# Minibinder variants against a Benincaseae phloem filament protein

Target (phloem filament protein, possibly a single domain): MSSLPSICSKRWIKFPNVLIPCLQAIAEHGIEEFKKKHEVSLIYKNVVEGWYKELDDHGNTIRYRLHIQAYDCIRRLLKFEAVLLQQHAQNNEKSTITLESFEQIISYL

Starting binder (89 residues): GKTAAELALEAKLDKVAIKYMALFLKVGPKKVAKIKGGKKSPAYEKLMSQNWKDFKALQRVFEEAVEKKLSPEKAEKKFKKVMKKIKAQ

Modelled complex:
Amino acid sequence: MSSLPSICSKRWIKFPNVLIPCLQAIAEHGIEEFKKKHEVSLIYKNVVEGWYKELDDHGNTIRYRLHIQAYDCIRRLLKFEAVLLQQHAQNNEKSTITLESFEQIISYL
Amino acid sequence: GKTAAELALEAKLDKVAIKYMALFLKVGPKKVAKIKGGKKSPAYEKLMSQNWKDFKALQRVFEEAVEKKLSPEKAEKKFKKVMKKIKAQ
Repeated sequence: MSSLPSICSKRWIKFPNVLIPCLQAIAEHGIEEFKKKHEVSLIYKNVVEGWYKELDDHGNTIRYRLHIQAYDCIRRLLKFEAVLLQQHAQNNEKSTITLESFEQIISYL
Repeated sequence: GKTAAELALEAKLDKVAIKYMALFLKVGPKKVAKIKGGKKSPAYEKLMSQNWKDFKALQRVFEEAVEKKLSPEKAEKKFKKVMKKIKAQ
């Protein structure tokens, strides 16, 4: 677990576990937005690693940086970095999620 | 930097936090299974928002425990209290 952050953190904090449901939901949203915008076939697999950054003191605005695995149309396993912005309405029960960037990570390690 | 004693305490606190994160990961899927209306429904969005708040509540227990150098026993009591609230929601 990370150390206690300041009220308004300016740095990326790593998720201690990628299976957290809300993290999975953000990742799936990013894939779906990318698929619609670029007319590509990707099948979400999982999140491998993720970080978040709280942009205000009340947790209403959160930026995520996620490393996501997905299969393409010929079943190659690809890895992507997605950056997403989540903005909560008053009372924090509803949010909008905007895909800020989505780029393939090419690694042969 | 941190002393050897501080690192040893943090390692013990980390083991407690890992235990409670594992328990937390079992709660979310059970609640998702009860949602009707799919992933775009208001109920699902509310559940994901609450899931984030619940995650942060657990993370804050760990961060407080490290900051205040709580014993693992005291930290576990705080984790249990938060988990009880999460399960009741």

The site combines a largely nonpolar target loop (F15 to I20), a helix (P21, C22, A25, E28) and strand residues (Y52, E54, I62, Y64). Binder helix 1 lies against the loop, while helix 2 spans all three regions.

No binder here has been made or tested; structures and binding effects alike are predictions. Each design mutates the template, meaning the best binder so far. Residues belong to the binder unless labelled as the target's.

## 1. E45Q and E63L

Model output for E45Q with E63L: greatly impaired binding. In the template's helix 2, E45 grazes target K94 and E63 has no steady partner. Both mutations remove negative charge, but such sparse contacts do not explain the loss.

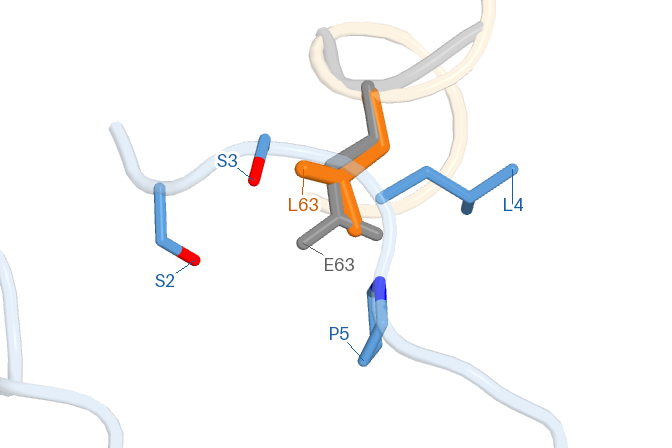
E63L overlaid on the template's pose near target S2, S3, L4 and P5, with the old side chain gray, the new one orange and target residues blue. These views use one predicted model apiece and draw its polar contacts as dashes; the text follows the consensus of the predictions, so the two can differ.

## 2. A17V and S49V

A17V with S49V — predicted call: far worse. A17 in helix 1 has no steady contact, and S49 in helix 2 only brushes target H88. The variant cannot be placed reliably, perhaps because β-branched valines suit helices poorly.

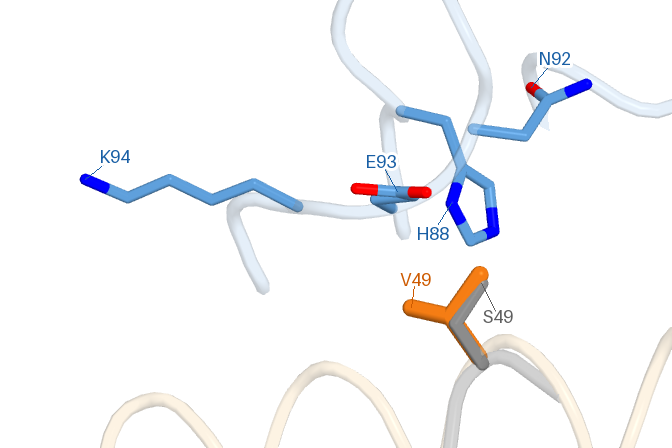
S49V overlaid on the template's pose near target H88, N92, E93 and K94.

## 3. N51A and Q59L

With N51A and Q59L, both in helix 2, predicted binding drops sharply. N51 rests against target P21 and C22 and hydrogen-bonds to the latter's backbone, while Q59 skims target I13 and Y52. Replacing both amides with nonpolar groups leaves no dependable pose, and either could be responsible.

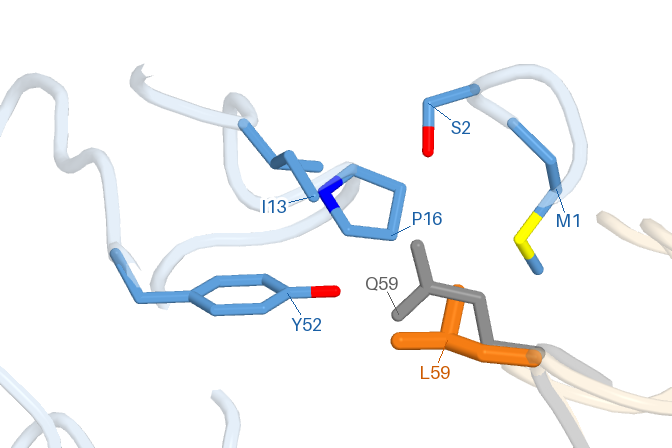
Q59L overlaid on the template's pose near target I13, P16 and Y52.

## 4. P29Q and K56R

Against the target, the P29Q/K56R form is predicted to outperform the template, which it replaces. R56 in helix 2 keeps lysine's hydrogen bond to target Y52 and salt bridge to target E54, and now packs against both, plausibly through its flat guanidinium group. Q29 in helix 1 remains peripheral, while M21 gains contact with target P16 and V32 with target P21. Neither mutation can be credited alone.

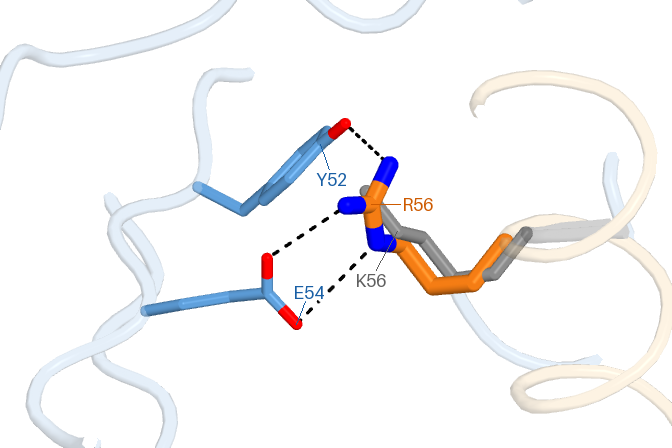
K56R beside target Y52 and E54.

## 5. M21I and L25Y

Model output for M21I with L25Y: severely impaired binding. In the template, these helix 1 residues cover the target loop, M21 at target P16 and I20, and L25 at target N17, L19 and I20. No convincing complex emerges, suggesting that branching at 21, a bulky ring at 25 or both fit poorly.

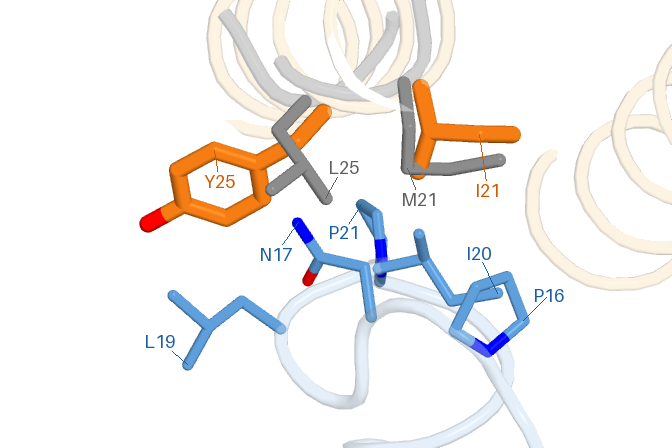
M21I and L25Y beside target P16, N17, L19 and I20.

## 6. F24Q and L25F

F24Q with L25F — predicted call: far worse. F24 and L25 both lean on target I20 in the template, whereas the variant's placement is uncertain. Glutamine gives up a hydrophobic ring, and a ring at 25 may crowd the target loop.

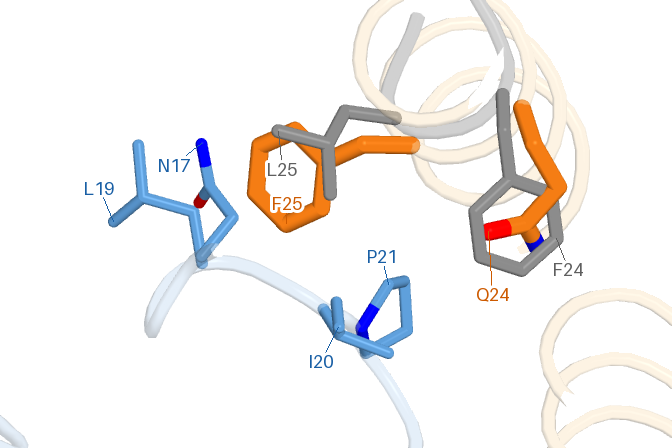
F24Q and L25F overlaid on the template's pose near target N17, L19, I20 and P21.

## 7. V32M and F55Y

With V32M and F55Y, modelled binding goes down. M32 in helix 1 still meets target P21. Y55 in helix 2 retains target F15, P16, I20 and Y52 and adds a hydrogen bond to the last, but M21 loses target P16. The new bond may not repay the cost of putting a hydroxyl in nonpolar surroundings, though M32 could also contribute.

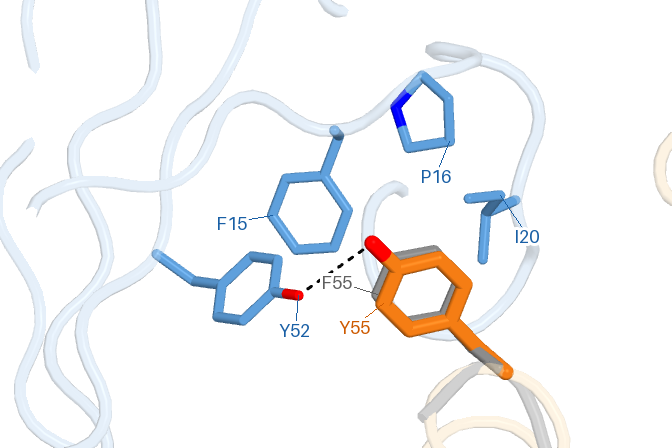
F55Y among target F15, P16, I20 and Y52.

## 8. G28L and W52Y

The G28L/W52Y form is predicted to perform far worse than the template. W52 in helix 2 spans target F15, C22, Y52, I62 and Y64, and G28 in helix 1 just reaches target P21. The variant has no reliable pose: tyrosine may underfill tryptophan's space, or leucine may lack room.

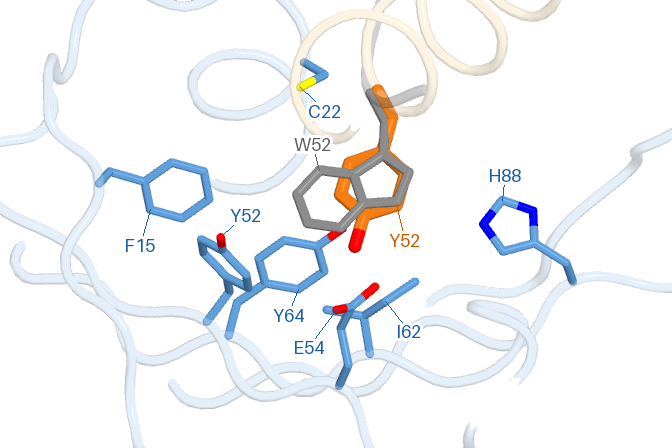
W52Y overlaid on the template's pose among target F15, C22, Y52, I62 and Y64.

## 9. L25M and Q59H

Model output for L25M with Q59H: impaired binding. M25 keeps leucine's partners and H59 gains a hydrogen bond to target Y52, but M21 loses target I20. The longer, more flexible methionine may disturb packing along the target loop.

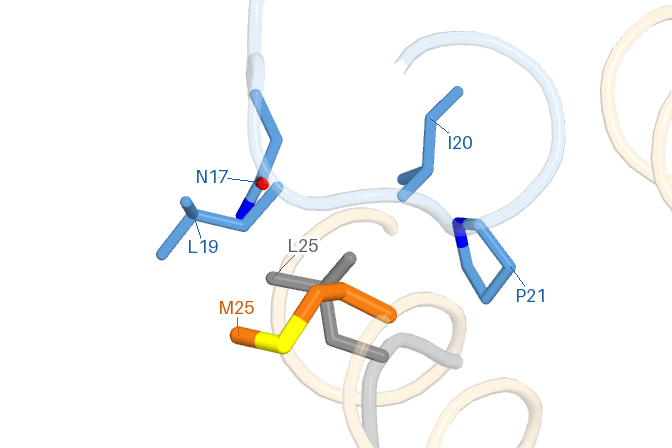
L25M beside target N17, L19, I20 and P21.

## 10. N51D and K53T

N51D with K53T — predicted call: far worse. N51 sits against target P21 and C22, while K53 in helix 2 has no steady partner. The pair makes the helix more negative and adds a β-branched residue, but without a trustworthy pose the cause is unclear.

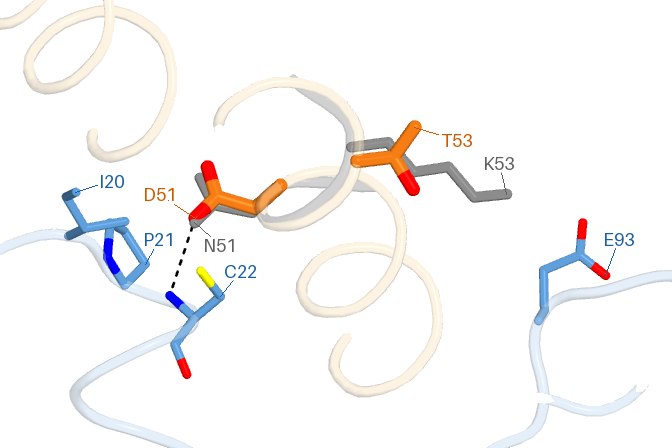
N51D and K53T with target I20, P21, C22 and E93.

## 11. L25V and N51D

With L25V and N51D, predicted binding goes up, and both carry forward. The smaller V25 still covers target N17, L19 and I20. D51 keeps asparagine's packing and its hydrogen bond to the backbone of target C22, a residue that M48 now also contacts. Valine may allow a closer fit, and aspartate may suit the start of the target helix. Design 10's loss therefore seems to reflect K53T or the surrounding sequence.

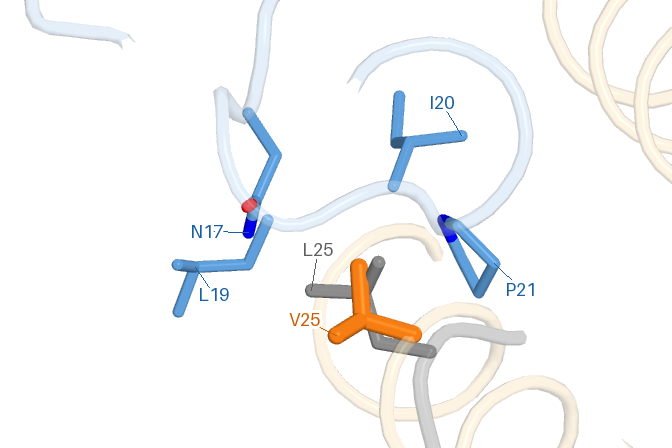
L25V beside target N17, L19, I20 and P21.

## 12. A17R and I18Q

The A17R/I18Q form is predicted to perform better than the template and takes its place. Neither helix 1 position has a steady contact beforehand. Now R17 lies against target P16 and Q18 hydrogen-bonds to that proline's backbone, so long polar side chains appear to extend the interface.

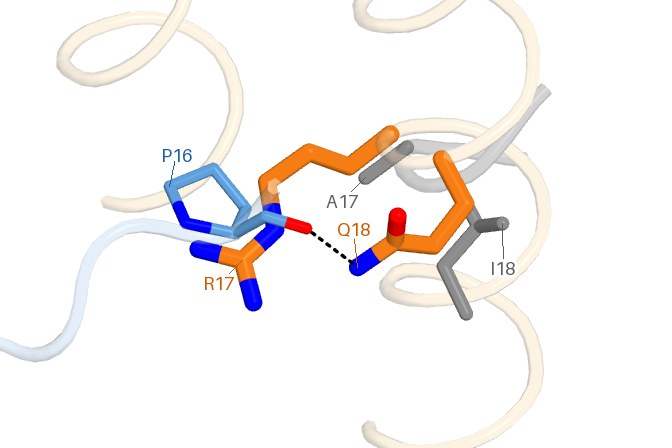
A17R and I18Q beside target P16.

## 13. G1N and D51V

Model output for G1N with D51V: essentially unaltered binding, so the template stays. The N-terminal residue has no steady contact in either form. V51 still packs against target P21 and C22 without the hydrogen bond, and V32 gains contact with target P21. That bond seems dispensable when packing is preserved.

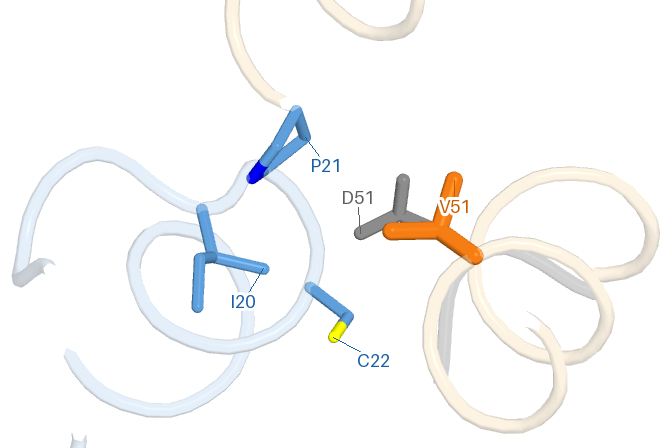
D51V beside target I20, P21 and C22.

## 14. M21F and F24I

M21F with F24I — predicted call: worse. F21 keeps methionine's contact with target P16, but I24 loses phenylalanine's hold on target I20. Isoleucine's shorter reach is a plausible cause, although the added bulk at 21 may also matter.

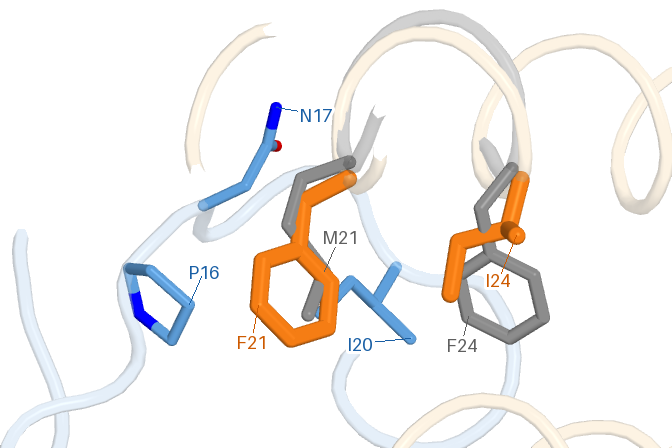
M21F and F24I beside target P16, N17 and I20.

## 15. K46H and R56V

With K46H and R56V, expected binding stays about level, and neither is kept. V56 gives up arginine's packing, its hydrogen bond to target Y52 and its salt bridge to target E54. Position 46 in helix 2, previously unengaged, now packs against and hydrogen-bonds to target E93, which may offset the loss.

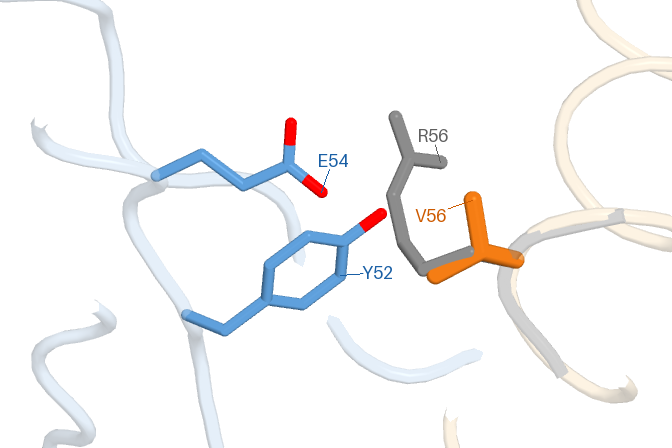
R56V beside target Y52 and E54.

## 16. L13I and Q59H

The L13I/Q59H form is predicted to perform on a par with the template, which is retained. Position 13 in helix 1 stays unengaged, and H59, like glutamine, only skims target I13 and Y52. W52 loses target Y64 and R56 loses target Y52, apparently at little cost.

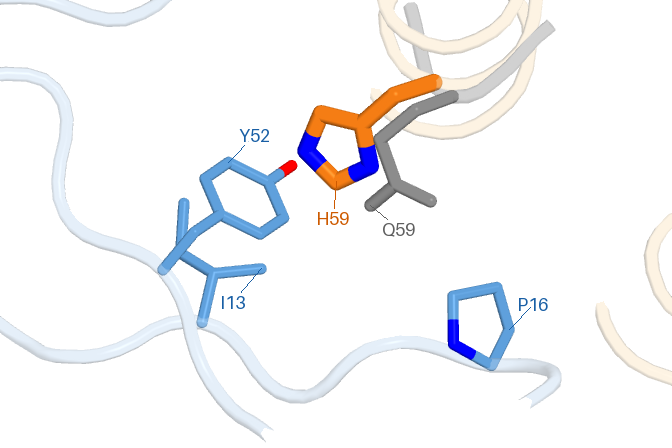
Q59H near target I13, P16 and Y52.

## 17. K46I and E63Q

Model output for K46I with E63Q: about the same binding, leaving the template unchanged. I46 just reaches target E93, and Q63 keeps glutamate's glancing contact with target I13 and Y52. R56 trades target Y52 for the backbone of target D57, Q59 engages target P16 and Y52, and W52 loses target Y64. These shifts may cancel out.

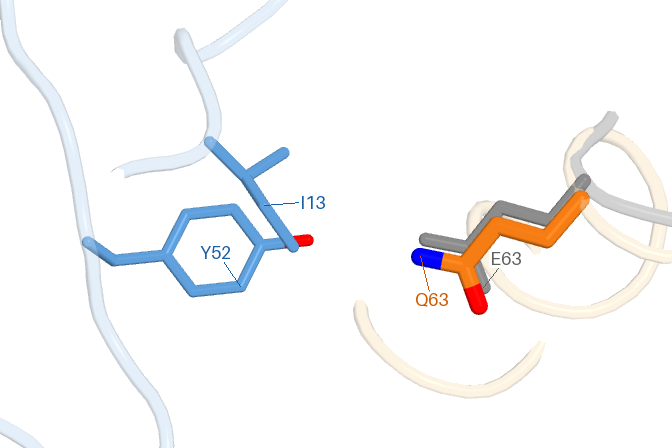
E63Q near target I13 and Y52.

## The best design

Design 12 ranks highest, carrying A17R, I18Q, L25V, P29Q, N51D and K56R. It is predicted to bind far better than the start, with a confidently modelled interface.

Sequence: GKTAAELALEAKLDKVRQKYMALFVKVGQKKVAKIKGGKKSPAYEKLMSQDWKDFRALQRVFEEAVEKKLSPEKAEKKFKKVMKKIKAQ

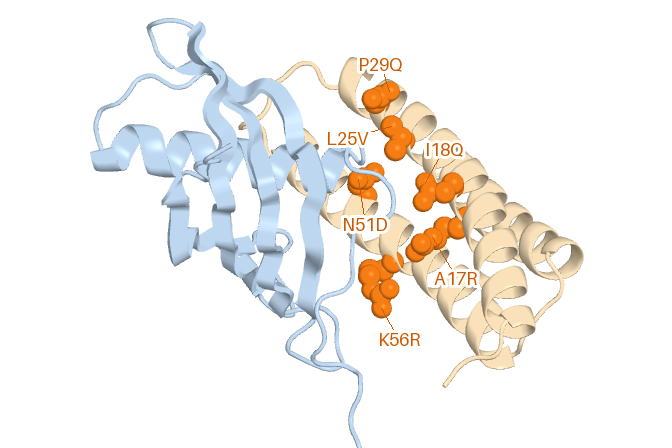
The final complex, with the target pale blue, the binder pale orange and side chains that differ from the start as orange spheres.

## What this target wants

The predictions favor an aromatic core on helix 2: tryptophan at 52 against target F15, C22 and the strands, and phenylalanine at 55 against target F15, P16, I20 and Y52. Y44 and M48 cover the target helix, and K39 pairs with target E28. Position 51 packs against target P21 and C22 and accepts aspartate, asparagine or valine. Arginine suits 56, though valine matches it when paired with H46.

On helix 1, they favor methionine at 21, phenylalanine at 24 and a compact aliphatic residue at 25 along the target loop, with long polar residues at 17 and 18 reaching target P16.

They disfavor designs with rings or methionine at 25, isoleucine or phenylalanine at 21, smaller residues at 24 or 52, or tyrosine at 55, although each caution rests on paired mutations. An added hydrogen bond does not guarantee better predicted binding, and mutating helix positions with little target contact can still be costly.